# Single changes to a minibinder for NinG

The target is the bacterial protein NinG: MKAAKIRKCRNCGTPFEPRSSMQIACKPACALDLVREKAQKVEARARKAALKAVRAENRAAKERLRTRRDWIKRVQVVFNRFIRLRDQHQPCICCGRPLGGGALTGGGYDAGHYRSVGSAPHLRFEEMNVHAQRKDCNQFGAGRAVDYRRGLIARIGVAEVERIERDETPRKYTIDDLKALEATYKQKVRELQRGGRHGPHG

The starting minibinder: SPLMDSIEEYLNSIYSVATLKEFQEIKDELREIFYKMMFVFLKAEGQDTPENIEEKKKEIEELLDEFQEKIKERDAQ

Predicted starting complex, target first:
Amino acid sequence: MKAAKIRKCRNCGTPFEPRSSMQIACKPACALDLVREKAQKVEARARKAALKAVRAENRAAKERLRTRRDWIKRVQVVFNRFIRLRDQHQPCICCGRPLGGGALTGGGYDAGHYRSVGSAPHLRFEEMNVHAQRKDCNQFGAGRAVDYRRGLIARIGVAEVERIERDETPRKYTIDDLKALEATYKQKVRELQRGGRHGPHG
Amino acid sequence: SPLMDSIEEYLNSIYSVATLKEFQEIKDELREIFYKMMFVFLKAEGQDTPENIEEKKKEIEELLDEFQEKIKERDAQ
Repeated sequence: MKAAKIRKCRNCGTPFEPRSSMQIACKPACALDLVREKAQKVEARARKAALKAVRAENRAAKERLRTRRDWIKRVQVVFNRFIRLRDQHQPCICCGRPLGGGALTGGGYDAGHYRSVGSAPHLRFEEMNVHAQRKDCNQFGAGRAVDYRRGLIARIGVAEVERIERDETPRKYTIDDLKALEATYKQKVRELQRGGRHGPHG
Repeated sequence: SPLMDSIEEYLNSIYSVATLKEFQEIKDELREIFYKMMFVFLKAEGQDTPENIEEKKKEIEELLDEFQEKIKERDAQ
């Protein structure tokens, strides 16, 4: 018989004469150690992949939050323009004086919030919570809340004011919701600009 | 399947060197190791349902029994 090829044990490195082409270990204990080693590598690879997947999901979630804030700012610009146009022929909500400027640029007067965006972010796109307000009135905070409430009651009624004050309903806007809101308020702005050209002078 | 191919490859290597007594001594540890590999594999594919787990356990047990019988027949000669 021809001499068989000598192999090195894949586990311990000891030279051996294989009994078959499939023999990769010199003895049963070494064959078992190879199985143990493979299982450890499989488990380590799976753990590493799972950790990588968790980190990727955390990064994606963080990016979605950042993008959502940018969309909120974008919608706020067009929403505030709508409020300035809606209220352009009204007096200041809090003091009753004329607004003192043009509606289109935001340089004349503000879209002032009754319940602030900071304390009530769920009401940031609530149309009855936001009214045209002189810039000087908007700058002077706490004293204006009482005057604002009084003007608000006169404009929308006490029942609606109390509804706004009691509204703690969470409103979480998805990116798709914010896109729809932007489109809605862009259209409302266009309609008010057409209606403004007709004028109420009829 | 890549899982079962891998298990069979290791069992062929063990078959090449183990007596029946030696195989029987390590069989329970082999089962535990192969079950761990099976759980990792099924989870990675999203197929770790109770039905699939039970099915793969049966396949592993059948291979373990098959190789034990092969060793027994070889050693009886």

All structures and outcomes here are computed predictions about the interface, not laboratory measurements.

## Phe34Leu

Phe34Leu makes predicted binding about the same. Phe34, in the binder's second helix, rests against the target's Val35, which the smaller leucine only grazes. The aromatic ring seems dispensable, but the starting design is kept.

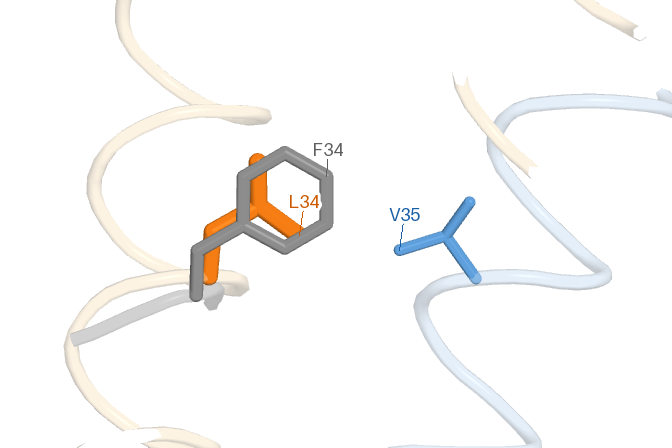
Phe34Leu beside the target's Val35, with the old side chain gray, the new one orange and the target residue blue. In every panel, a dashed line is a polar contact in that particular model; the discussion ignores those that don't recur across predictions.

## Val17Ala

Due to Val17Ala, the modelled interaction is reinforced. At the end of the binder's first helix, valine meets the target's Gln23, Lys27 and Pro28. Alanine lets go of Gln23, and binder Ser16 loses a backbone hydrogen bond to target Arg19. These losses don't explain a gain, though the spot may be cramped. Ala17 carries forward.

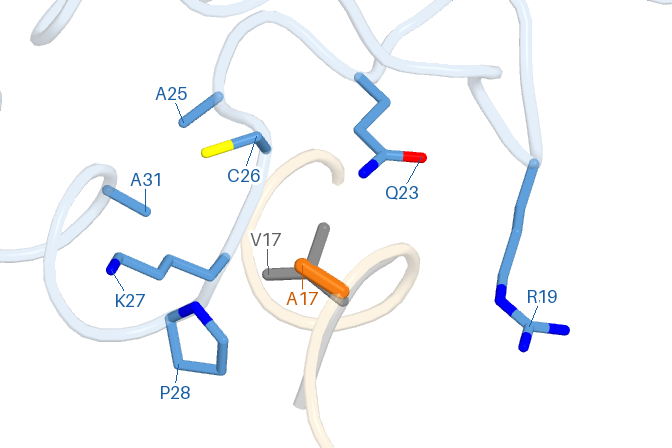
Val17Ala among the target's Gln23, Lys27 and Pro28.

## Phe41Val

The Phe41Val variant's predicted interaction gains strength over the best design so far. In the second helix, phenylalanine has no consistent partner on the target, while valine just brushes target Val42. Binder Tyr10 also picks up target Ile24, so the benefit may be indirect. Val41 is kept.

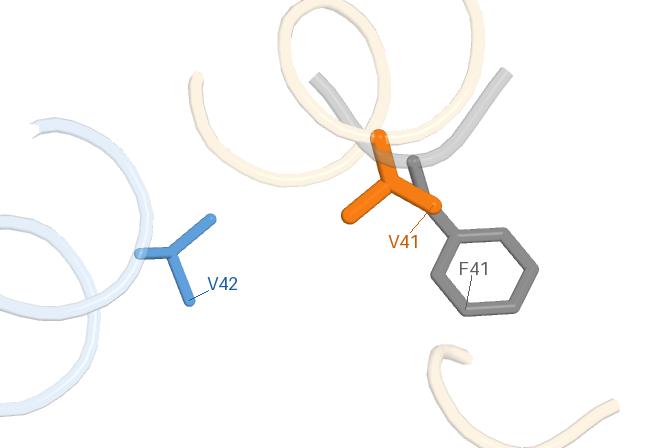
Phe41Val next to the target's Val42.

## Tyr10Lys

After Tyr10Lys, predicted affinity for the target is lower. This first-helix tyrosine lies across the target's Ile24, Leu34, Val35 and Lys38, whereas lysine reaches only Val35 and Lys38. A thin, charged chain probably covers this greasy patch poorly, especially beside another lysine. Tyr10 stays.

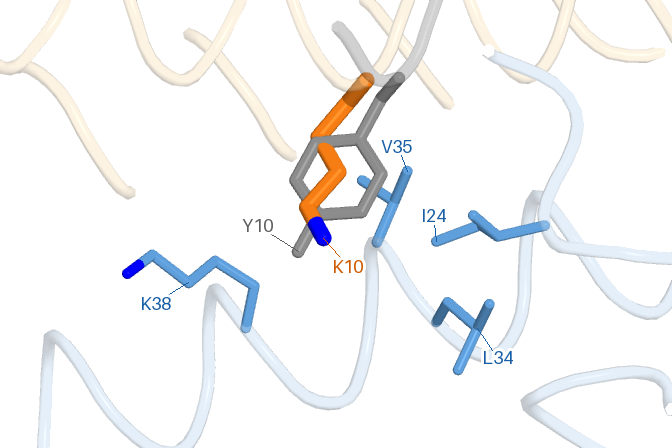
Tyr10Lys with the target's Ile24, Leu34, Val35 and Lys38.

## Ala17Val

The binder with Ala17Val is a weaker predicted hit than the best design so far. Restoring valine recovers the contact with target Gln23, but binder Glu22 parts from target Pro28. This supports the idea that a branched side chain crowds the site, and Ala17 remains.

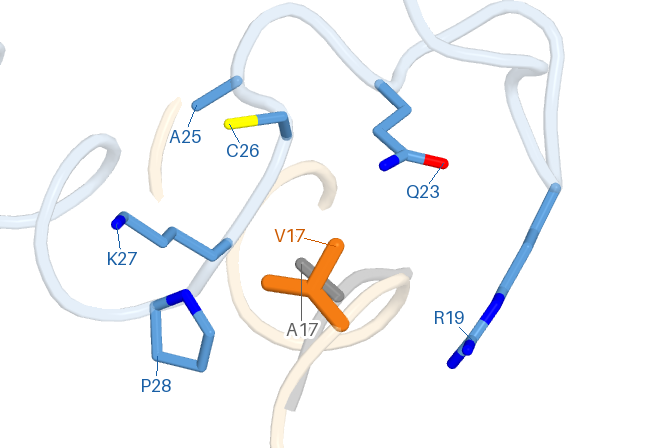
Ala17Val near the target's Gln23, Lys27 and Pro28.

## Met37Gln

Given Met37Gln, the model expects greatly diminished binding. From the second helix, methionine leans on the target's Lys38 and Ala39, while glutamine shifts to Val42. A polar amide may be a poor substitute for a greasy chain in this particular arrangement. Met37 is retained.

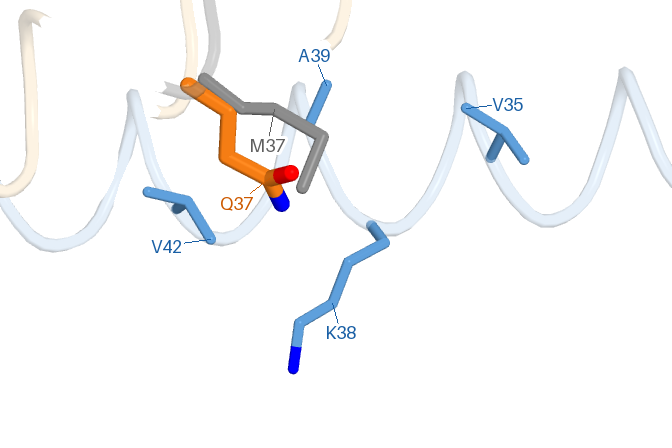
Met37Gln facing the target's Lys38, Ala39 and Val42.

## Glu22Val

Glu22Val makes predicted binding much weaker. Glu22, early in the second helix, sits against the target's Pro28. The variant cannot be placed reliably on the target, so there are no new contacts to explain the drop. The change is discarded.

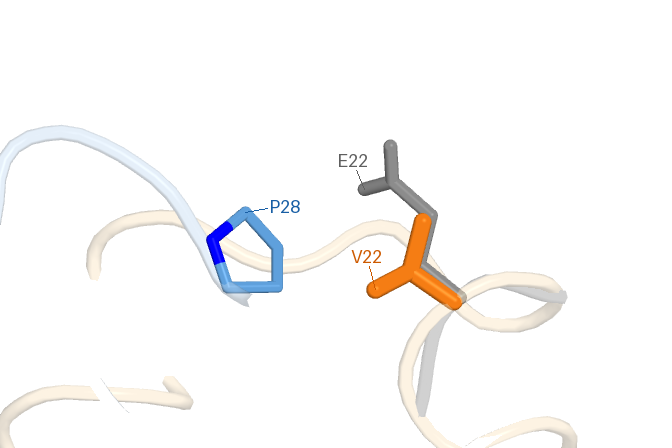
Glu22Val laid onto the earlier design's pose, beside the target's Pro28.

## Ile14Tyr

Due to Ile14Tyr, the computed interaction is undermined. Either side chain reaches from the first helix to the target's Ala31, but with the larger ring, binder Tyr10 loses target Ile24 and Leu34, and binder Asn12 loses target Met22. Although other contacts form, the extra bulk seems to unsettle the helix's fit. Ile14 stays.

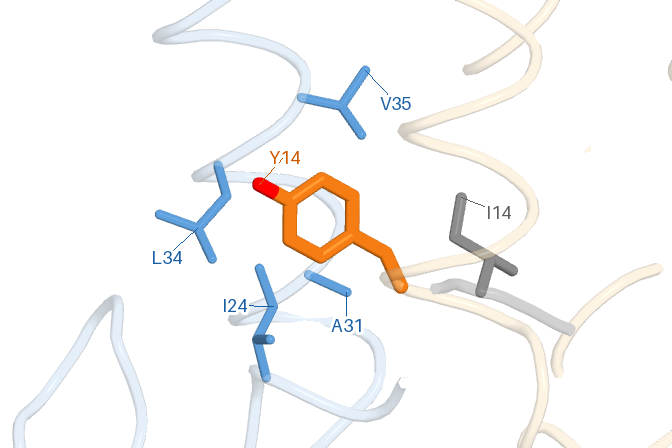
Ile14Tyr near the target's Ala31 and Leu34, with the old binder laid onto the new pose.

## Met37Ile

The Met37Ile variant's modelled interaction loses strength against the best design so far. Isoleucine holds the target's Ala39 but gives up Lys38, and binder Tyr10 slips off target Ile24. Being hydrophobic is apparently not enough, and methionine's reach and flexibility may matter too. Met37 remains.

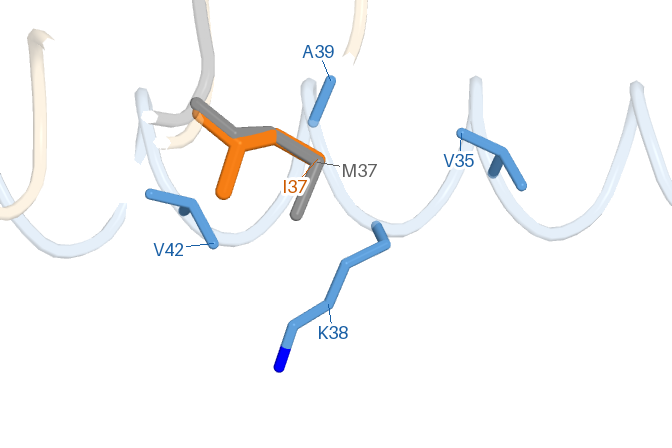
Met37Ile opposite the target's Lys38 and Ala39.

## Ser13Ile

After Ser13Ile, computed affinity for the target is higher. Serine, in the first helix, touches the target's Gln23 and hydrogen bonds to the backbone of Ile24 and Ala25. Isoleucine instead nestles among target Ile24, Ala31, Val35 and Lys38, while binder Tyr10 trades target Ile24 and Leu34 for Ala39. Burying nonpolar surface likely outweighs the lost hydrogen bonds. Ile13 carries forward.

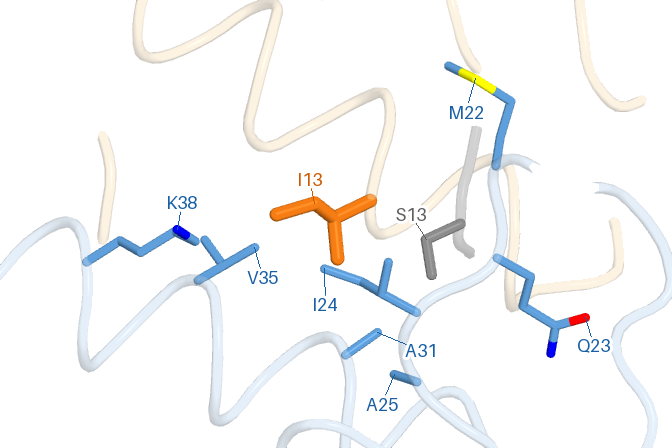
Ser13Ile amid the target's Ile24, Ala25, Ala31, Val35 and Lys38.

## Ala17Met

The binder with Ala17Met is a weaker predicted hit than the best design so far. Alanine now only skims the target, whereas methionine presses against its Gln23, Ala25, Lys27, Pro28 and Ala31. Binder Ile13 loses target Ala31 and Val35, suggesting that filling one spot costs a better fit next door. Ala17 is kept.

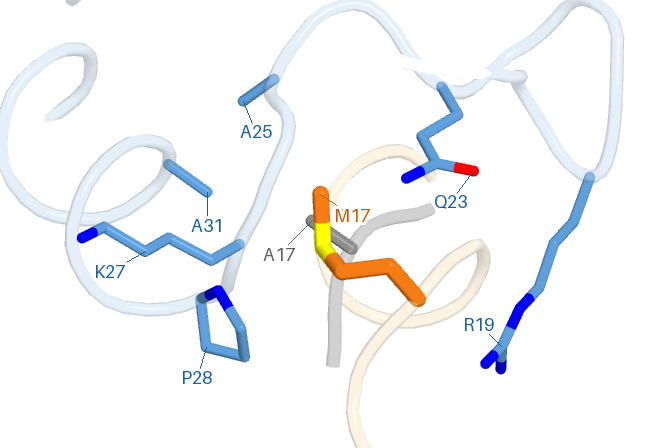
Ala17Met with the target's Gln23, Ala25, Lys27, Pro28 and Ala31.

## Glu29Ala

Given Glu29Ala, the model expects essentially unaltered binding. This second-helix glutamate touches the target's Leu32 and forms a salt bridge with its Arg36; alanine keeps only the Leu32 contact. The bridge seems to add little, as is common for charge pairs exposed to water. With no gain, Glu29 stays.

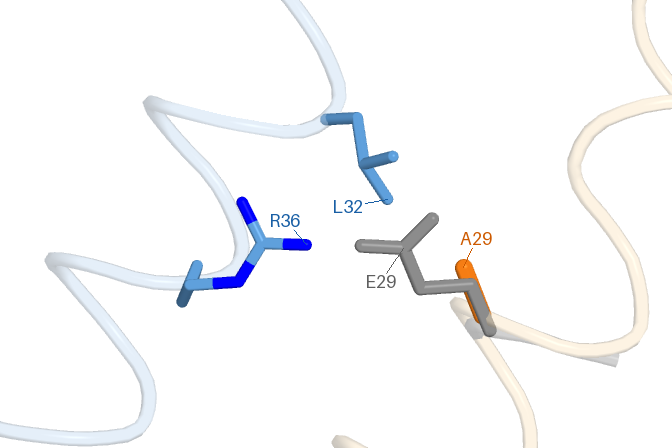
Glu29Ala beside the target's Leu32 and Arg36.

## Ile13Gln

Ile13Gln makes modelled binding far weaker. Glutamine still touches the target's Ile24 and hydrogen bonds to the backbone of Met22 and Ile24, but abandons Ala31, Val35 and Lys38. As with serine, polar bonds to the target's loop appear to be worth less than nonpolar contact with its helix. Ile13 remains.

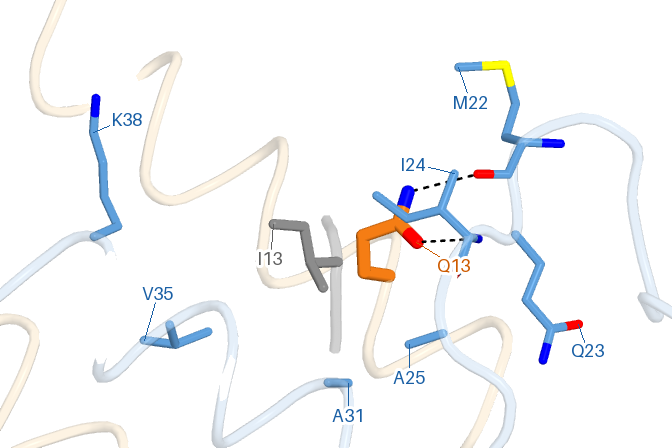
Ile13Gln among the target's Met22, Ile24, Ala31, Val35 and Lys38.

## Ala17Arg

Due to Ala17Arg, the predicted interaction is severely undermined. Where alanine makes only light contact, arginine lies against the target's Lys27 and Pro28 and forms hydrogen bonds involving Arg19 and Cys26. It also brings its positive charge close to that of Arg19, so repulsion probably compounds crowding. Ala17 is retained.

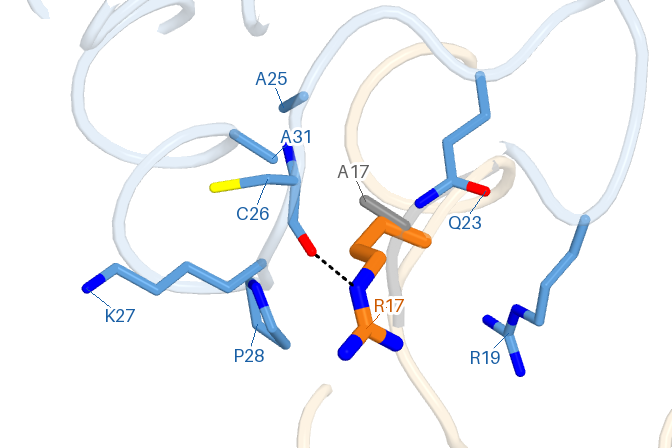
Ala17Arg near the target's Arg19, Cys26, Lys27 and Pro28.

## Lys36Arg

The Lys36Arg variant's computed interaction keeps roughly the strength of the best design so far. Both side chains extend from the second helix to the target's Glu43. Either long, positive residue seems to suit this acidic neighbor, and Lys36 stays.

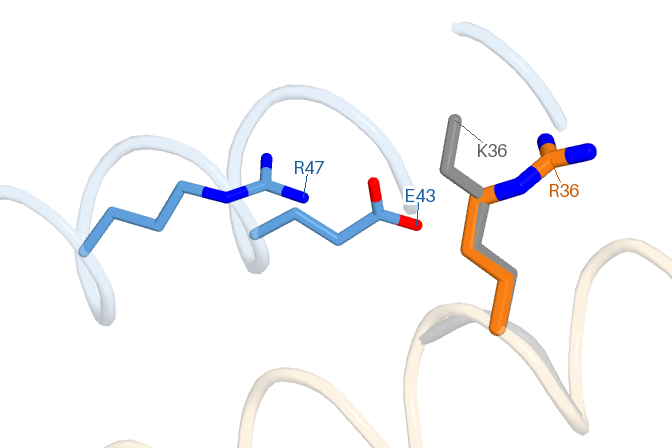
Lys36Arg with the target's Glu43 and Arg47.

## Met37Gln alongside Ile13

After Met37Gln, predicted affinity is about the same this time. Methionine now meets the target's Ala39, Val42 and Glu43, and glutamine preserves these contacts while adding a backbone hydrogen bond with Glu43. Binder Glu9 also gains a salt bridge to target Lys38. With Ile13 present, position 37 appears to occupy a more polar, forgiving spot. Met37 is kept.

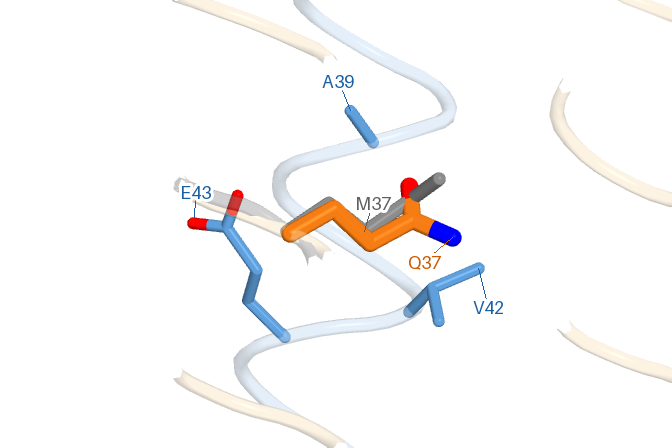
Met37Gln facing the target's Ala39, Val42 and Glu43.

## Ser13Ile, Val17Ala and Phe41Val together

The best design overall carries Ser13Ile, Val17Ala and Phe41Val. It is predicted to bind far better than the start, with a confidently modelled interface.

Its sequence: SPLMDSIEEYLNIIYSAATLKEFQEIKDELREIFYKMMFVVLKAEGQDTPENIEEKKKEIEELLDEFQEKIKERDAQ

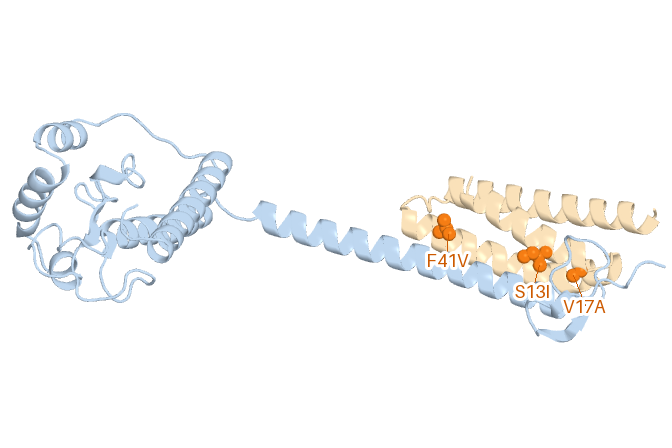
The final complex, with the target pale blue, the binder pale orange and the side chains that differ from the start as orange spheres.

## What NinG wants from a binder

The predictions favor nonpolar cover along the target's helix from Ala31 to Ala39, and on nearby Ile24. The binder's first helix supplies it through an aromatic ring at position 10 and branched hydrophobic side chains at 13 and 14. Lysine at 10, polar residues at 13 and a bulky tyrosine at 14 all fare worse.

Binder position 17, facing the target's loop and Pro28, does best when small. Valine, methionine and especially arginine make more contact than alanine, yet lower predicted affinity.

On the binder's second helix, the predictions favor keeping Glu22 against target Pro28, and valine over phenylalanine at 41. Flexible methionine is the safest choice at 37, where isoleucine falls short and glutamine's effect depends on the rest of the design. Positions 29, 34 and 36 each tolerate the change tried. Above all, the predictions argue against adding bulk or hydrogen bonds at the expense of the first helix's hydrophobic fit.